How does a small protein grip a surface where greasy side chains lie right beside charged ones? That is the problem posed by this site on an anti-sigma factor antagonist from Actinomycetes. Its helices and adjoining loops mix leucine, valine and alanine with acidic residues, hydroxyl groups and an arginine, and a binder has to cover the nonpolar parts while accommodating their polar neighbors.

Target sequence: MGEPPHGEPGSQGLDIRRHEADGILVVTVAGEIDADTAPLLKSAVTRAIEDTPRGDRVLDLTAVTFLDSAGLAALVDATERAEERREALRIVVDANRPVIRPIEVTGLDDVLRLYHSVDDALDDTG

The starting design is a 65-residue minibinder that meets the site with two helices: SLEEEAQELSDDLNLLAGLIIDIKRLRAEGGYTPQSQMVLDMLIKRYKIKYAEYVRVKEAIAAQQ

Predicted complex (target, then binder):
Amino acid sequence: MGEPPHGEPGSQGLDIRRHEADGILVVTVAGEIDADTAPLLKSAVTRAIEDTPRGDRVLDLTAVTFLDSAGLAALVDATERAEERREALRIVVDANRPVIRPIEVTGLDDVLRLYHSVDDALDDTG
Amino acid sequence: SLEEEAQELSDDLNLLAGLIIDIKRLRAEGGYTPQSQMVLDMLIKRYKIKYAEYVRVKEAIAAQQ
């Protein structure tokens, strides 16, 4: 499944790519996560979980420019899907305020596994 | 300061209100899921806590004047 068509063209306002780092699948997202695009995010993470036999995954949101309630629900769902398999979805936000603020005010920082950088997320996969 | 604290709480309340409106719209359009219900419940809980704190801070400011 590697780099097949990863979803729809950028006309949806969301770009999703994947690569491996240190044997860990990294899904990189750029653009806006809202009600129109959140299903694309959910599908991409679900597919990443299904395509790899076992292991933690990294979701890199450092290039995301907008996150609303639909996006929050999608992140919770994706986190729960990984945890059902006894795996972690490690979410990288860095200092990305459009992502950090909705997560923090909701209190989802206690639910989501947040990291400041991809490197930090990869180091914690031991 | 109390004034800075009040402004931060006000900013948080505005963001929470917007997120609550958004999730209610999502659910009305067929986006109901256990996850969207969980998010709504957390938003409402956080709003109530933040609002009570905001009122307390505003009262403290008024008492200084």

Every structure and outcome here is a computational prediction, and none comes from an assay. Each mutant is compared with the baseline, meaning the best design up to that point.

What does L19K, a lysine for a leucine in the binder's first helix, do to the complex?

Prediction: It is strongly destabilizing. In the baseline, Leu19 rests against the target's Asp68, Leu72 and Pro102 and makes a backbone hydrogen bond to Ser69. With lysine, the model cannot place the binder reliably, probably because burying a charge among nonpolar side chains is costly. Leucine stays.

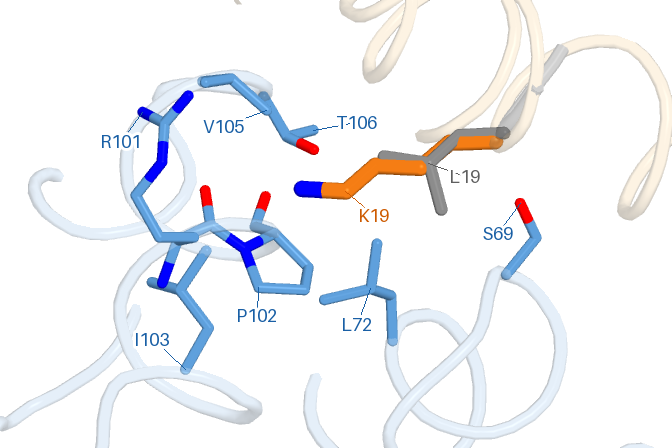
L19K laid onto the baseline pose near target Ser69, Leu72 and Pro102, with the old side chain gray, the new one orange and target residues blue. Here and below, any dashes link polar atoms that lie close in one sampled model; the description keeps to bonds found in a majority of the models.

How does the binder fare with R46E, a charge reversal in its second helix?

Prediction: It is far less likely to bind. Arg46 lies against the target's Thr106 and hydrogen-bonds to the backbone of Val105, whereas the mutant has no dependable bound structure. Glutamate cannot donate that hydrogen bond, and the target's nearby Glu104 may repel it.

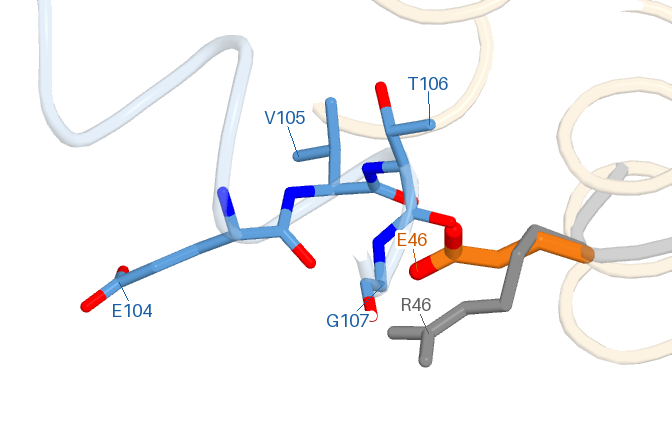
R46E overlaid on the baseline pose beside target Glu104, Val105 and Thr106.

What about glutamine at the same position, R46Q?

Prediction: This substitution is helpful, and the mutant becomes the baseline. Gln46 touches the target's Val105 and Thr106 without arginine's backbone hydrogen bond, so that bond appears dispensable. A shorter, neutral side chain may be easier to tuck against this stretch than one bearing either charge.

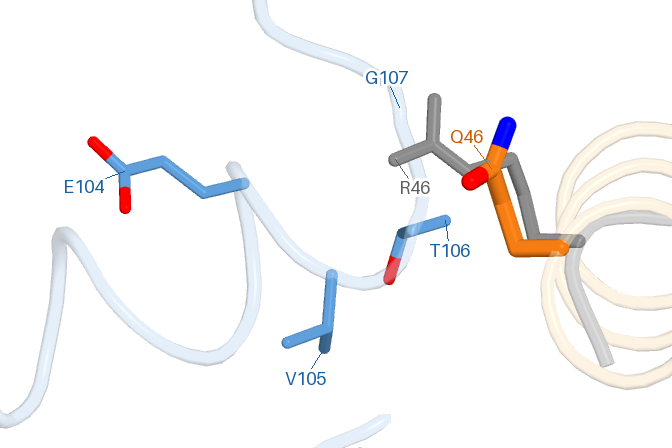
R46Q with target residues Glu104 through Gly107.

What happens when D22N and S36L, one on each helix, arrive together?

Prediction: The pair stabilizes the complex, and both are carried forward. The binder's Asp22 holds a negative charge close to the target's Asp68. Asn22 removes that charge, settles against Asp68 and Ser69, and hydrogen-bonds to both the backbone and side chain of Ser69. Meanwhile, where Ser36 only grazes the target's Ala73, Leu36 makes contact with Ala73 and Ser69. Relieved repulsion and fuller packing are both plausible causes, and this mutant cannot separate them.

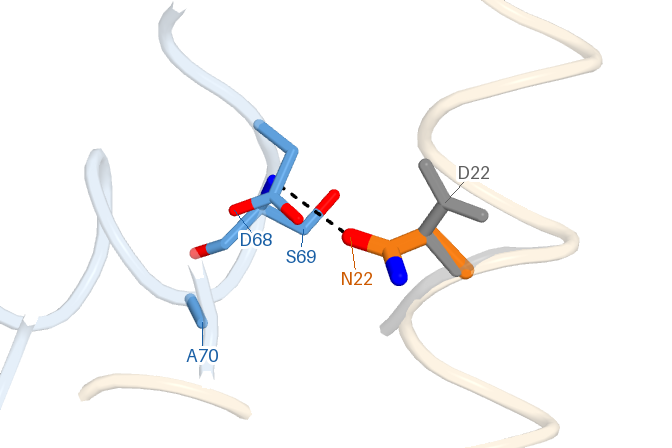
D22N beside target Asp68, Ser69 and Ala70.

Does E59A, near the binder's C-terminus, make a difference?

Prediction: It is harmless but brings no gain. Neither glutamate nor alanine keeps up any contact with the target from this part of the second helix, which is presumably why losing the charge matters so little. The baseline keeps Glu59.

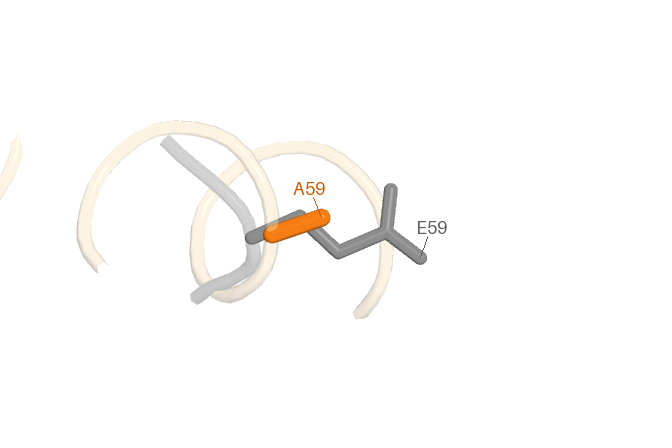
E59A, with no target residue close enough to draw.

How does L26W, which puts a tryptophan on the first helix, compare?

Prediction: The mutant is less likely to bind. Leu26 sits against the target's Ala70, while Trp26 instead meets Ala35 in a target loop. The broad ring may fit poorly where leucine lies, and its new contact apparently fails to make up for the old one. Leucine remains.

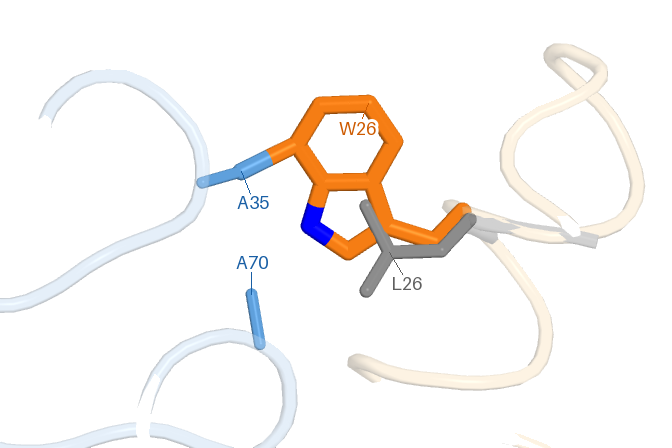
L26W with target Ala35 and Ala70.

What is the combined effect of D12I and L19H?

Prediction: Together they are very harmful, and neither is kept. The baseline's Asp12 forms a salt bridge with the target's Arg101 and touches Val105, while Leu19 covers Leu72 and Pro102. The mutant yields no trustworthy complex. Isoleucine cannot form the salt bridge, and histidine brings polar atoms into a greasy spot, so either or both could be responsible.

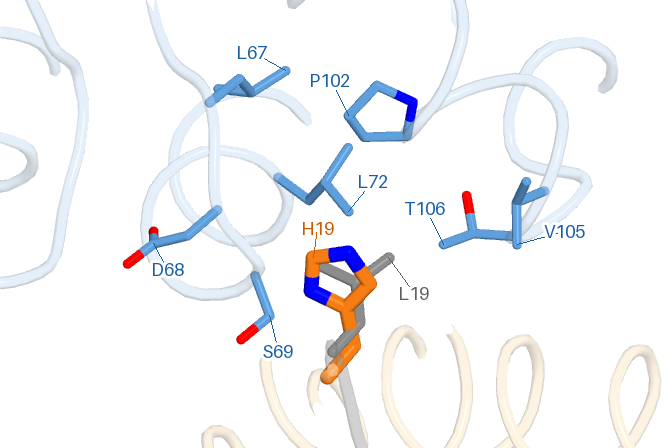
L19H among target Asp68, Ser69, Leu72 and Pro102.

How does the second helix take to an aromatic ring, with Q46Y?

Prediction: The complex is greatly destabilized. Gln46 leans on the target's Thr106 in the current baseline, but with tyrosine the binder's placement becomes uncertain. Since long, flexible arginine is accommodated here, the rigid ring may be the trouble more than length alone. Glutamine, both flexible and uncharged, stays.

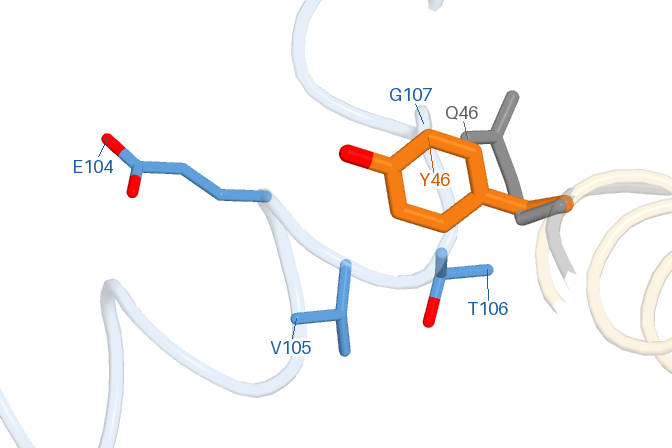
Q46Y superimposed on the baseline pose near target Val105, Thr106 and Gly107.

What does a positive charge do when introduced by Q35K?

Prediction: It is harmful. Gln35 hydrogen-bonds to the target's Glu80 and lies across Ala73, Val76 and Asp77. Lys35 makes a salt bridge with Glu80 and still touches Val76 and Asp77, but leaves Ala73. Elsewhere, the binder's Leu15 gains contact with target Pro102, and its Met38 loses target Val111. An exposed salt bridge competes with water and may not repay the altered packing. Glutamine is retained.

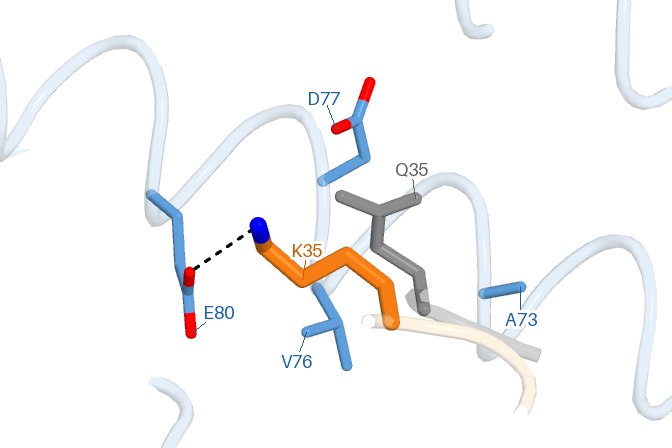
Q35K alongside target Ala73, Val76, Asp77 and Glu80.

What comes of trimming a first-helix side chain with I23A?

Prediction: The mutant is more likely to bind and takes over as the baseline. Ile23 presses on the target's Ser69, which Ala23 scarcely reaches. The contacts alone do not explain the gain. Alanine favors helices more than isoleucine does, and it may also ease crowding around the serine.

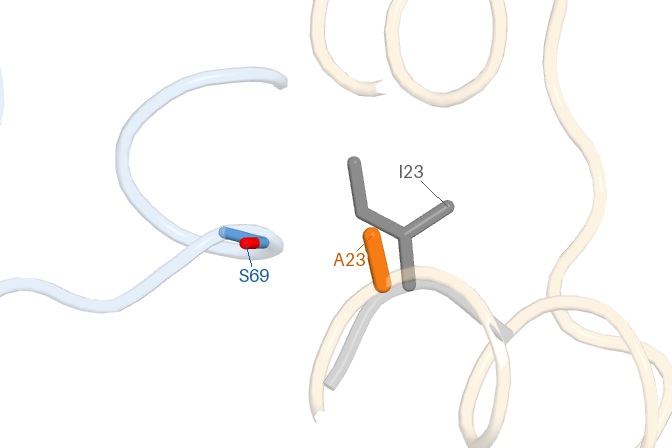
I23A next to target Ser69.

And if a methionine becomes a small polar residue, as in M38S?

Prediction: The change is neutral, and it is not adopted. Met38 reaches the target's Val111, while Ser38 has no lasting partner on the target. That nonpolar contact seems to contribute little, which also suggests that its loss is not enough to explain the Q35K result.

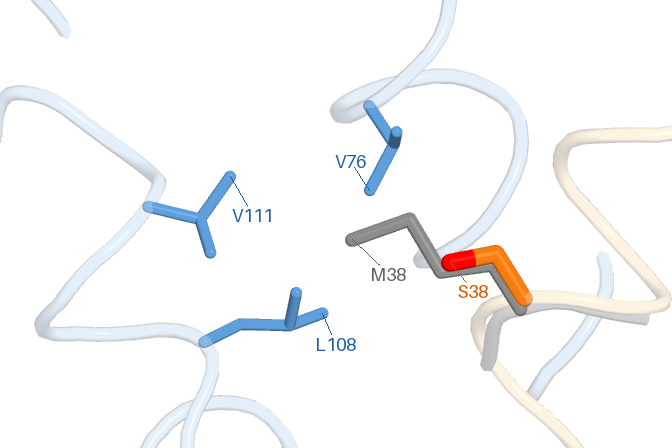
M38S with target Val76, Leu108 and Val111.

What does serine do one position along, in V39S?

Prediction: Here it is severely harmful. Val39 nestles against the target's Leu72 and Ala73, and with serine the model finds no convincing way to dock the binder. A small hydroxyl-bearing side chain probably leaves this nonpolar patch poorly covered. Neighboring positions can evidently differ greatly in how much they need a hydrophobic residue.

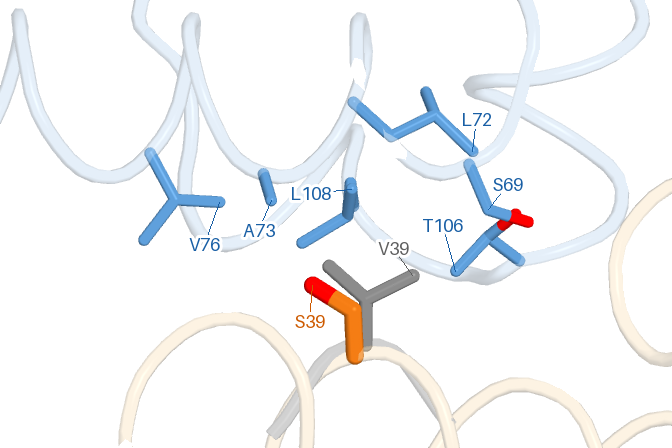
V39S placed on the baseline pose near target Leu72, Ala73 and Val76.

Does swapping one hydrophobic side chain for another matter in M42I?

Prediction: Yes, it destabilizes the complex. Met42 spans the target's Thr106, Gly107 and Leu108, but Ile42 reaches only Thr106. The binder's Leu19 also loses target Leu72, and its Met38 loses target Val111. Methionine's long, unbranched chain likely follows this surface in a way isoleucine cannot, so Met42 stays.

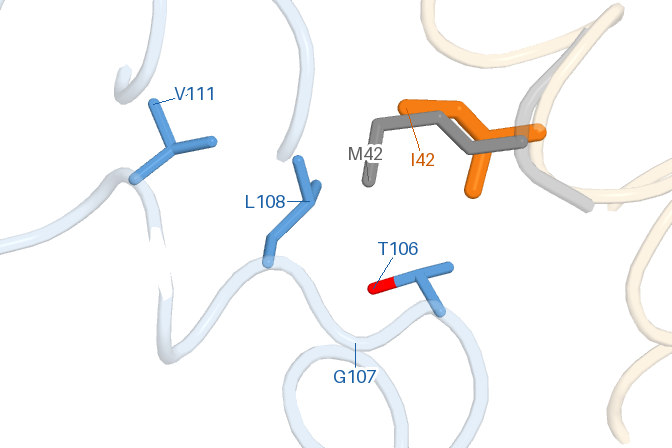
M42I beside target Thr106, Gly107, Leu108 and Val111.

What follows from D12Y, which trades an acid for an aromatic residue?

Prediction: Binding becomes much less likely. Asp12 pairs with the target's Arg101 and touches Val105, whereas the mutant has no well-defined bound arrangement. Because this substitution comes alone, it shows that position 12 is sensitive in its own right. Losing the salt bridge is a likely cause, though tyrosine's bulk could contribute.

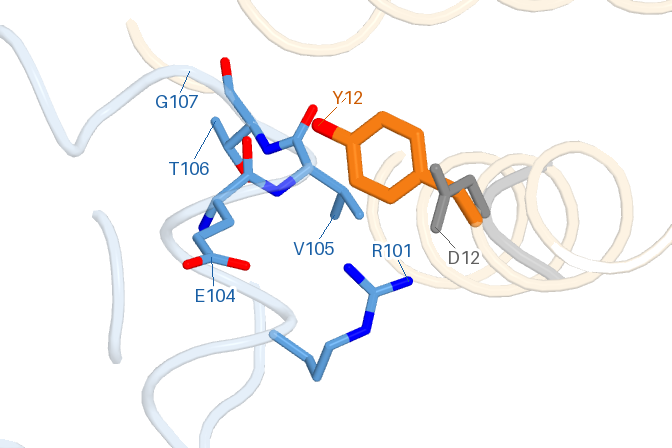
D12Y set onto the baseline pose with target Arg101, Glu104 and Val105.

How does histidine compare with glutamine in Q35H?

Prediction: It is harmless, leaving the baseline as it is. Like Gln35, His35 lies across the target's Ala73, Val76 and Asp77 and hydrogen-bonds to Glu80. Taken with the lysine result, this suggests the position suits a largely neutral hydrogen-bond donor that preserves the packing.

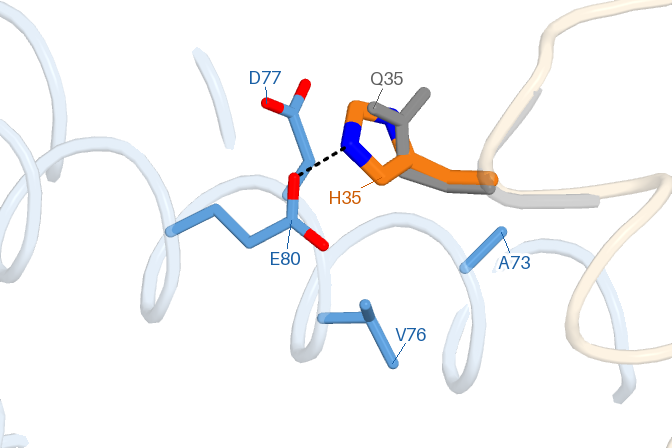
Q35H facing target Ala73, Val76, Asp77 and Glu80.

What is the effect of a more flexible side chain, through L43M?

Prediction: The mutant is about as likely to bind as the baseline. Leu43 and Met43 both touch the target's Thr106, although the binder's neighboring Met42 loses its own contact with that threonine in the mutant. These similarly sized nonpolar residues seem to do much the same job, and leucine is kept.

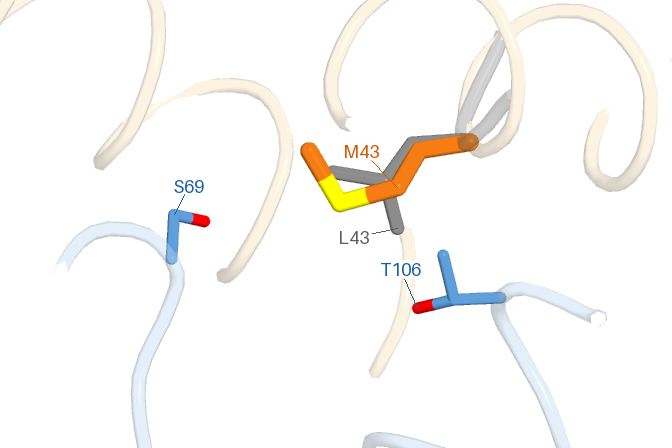
L43M with target Ser69 and Thr106.

Where does shortening a first-helix leucine with L16A leave the design?

Prediction: The stability of the complex is essentially unchanged. Leu16 rests on the target's Val105, which Ala16 only brushes. The binder's Leu43 picks up contact with Val105, while its Met42 and Gln46 lose target Thr106. Other residues may cover the valine well enough to compensate. The substitution is not carried forward.

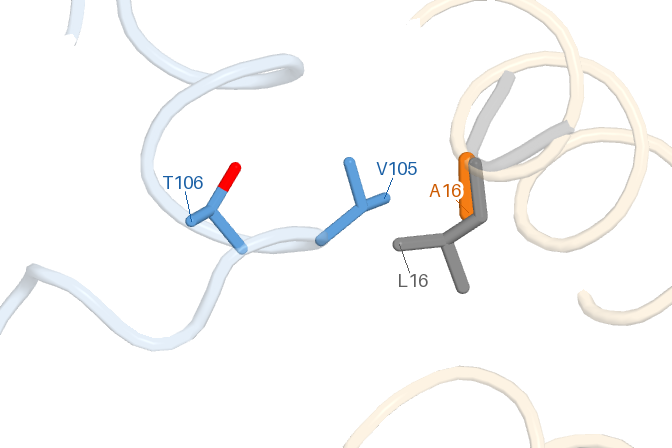
L16A near target Val105 and Thr106.

The best design overall combines D22N, I23A, S36L and R46Q, and by the model it is far more likely to bind than the starting design.

Its sequence: SLEEEAQELSDDLNLLAGLIINAKRLRAEGGYTPQLQMVLDMLIKQYKIKYAEYVRVKEAIAAQQ

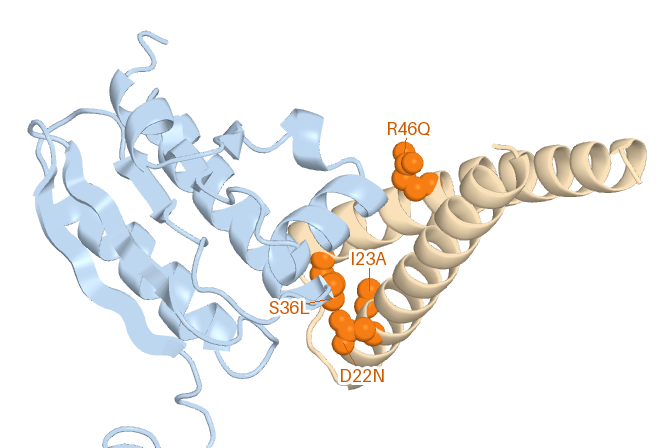
The whole final complex, with the target pale blue, the binder pale orange and side chains that differ from the start as orange spheres.

For this target, the predictions favor a nonpolar center with closely matched shapes. The binder's Leu19 and Val39 cover the target patch around Leu72, Ala73 and Pro102, and its flexible Met42 extends along Thr106 to Leu108. Leucine is preferred to tryptophan at binder position 26, opposite target Ala70. Positions 16, 38, 43 and 59 are more forgiving, at least of the substitutions tried.

Around that center, the model favors aspartate at binder position 12 facing target Arg101, glutamine or histidine at 35 facing Glu80, and neutral, flexible glutamine at 46 beside Thr106. Near the target's Asp68 and Ser69, it prefers a small residue at 23, along with asparagine at 22 and leucine at 36, the latter two assessed only as a pair. The choices it disfavors are charge at 19, a small polar residue at 39, isoleucine's branching at 42, lysine at 35, an acid at 46, and bulky aromatic rings at 12, 26 or 46.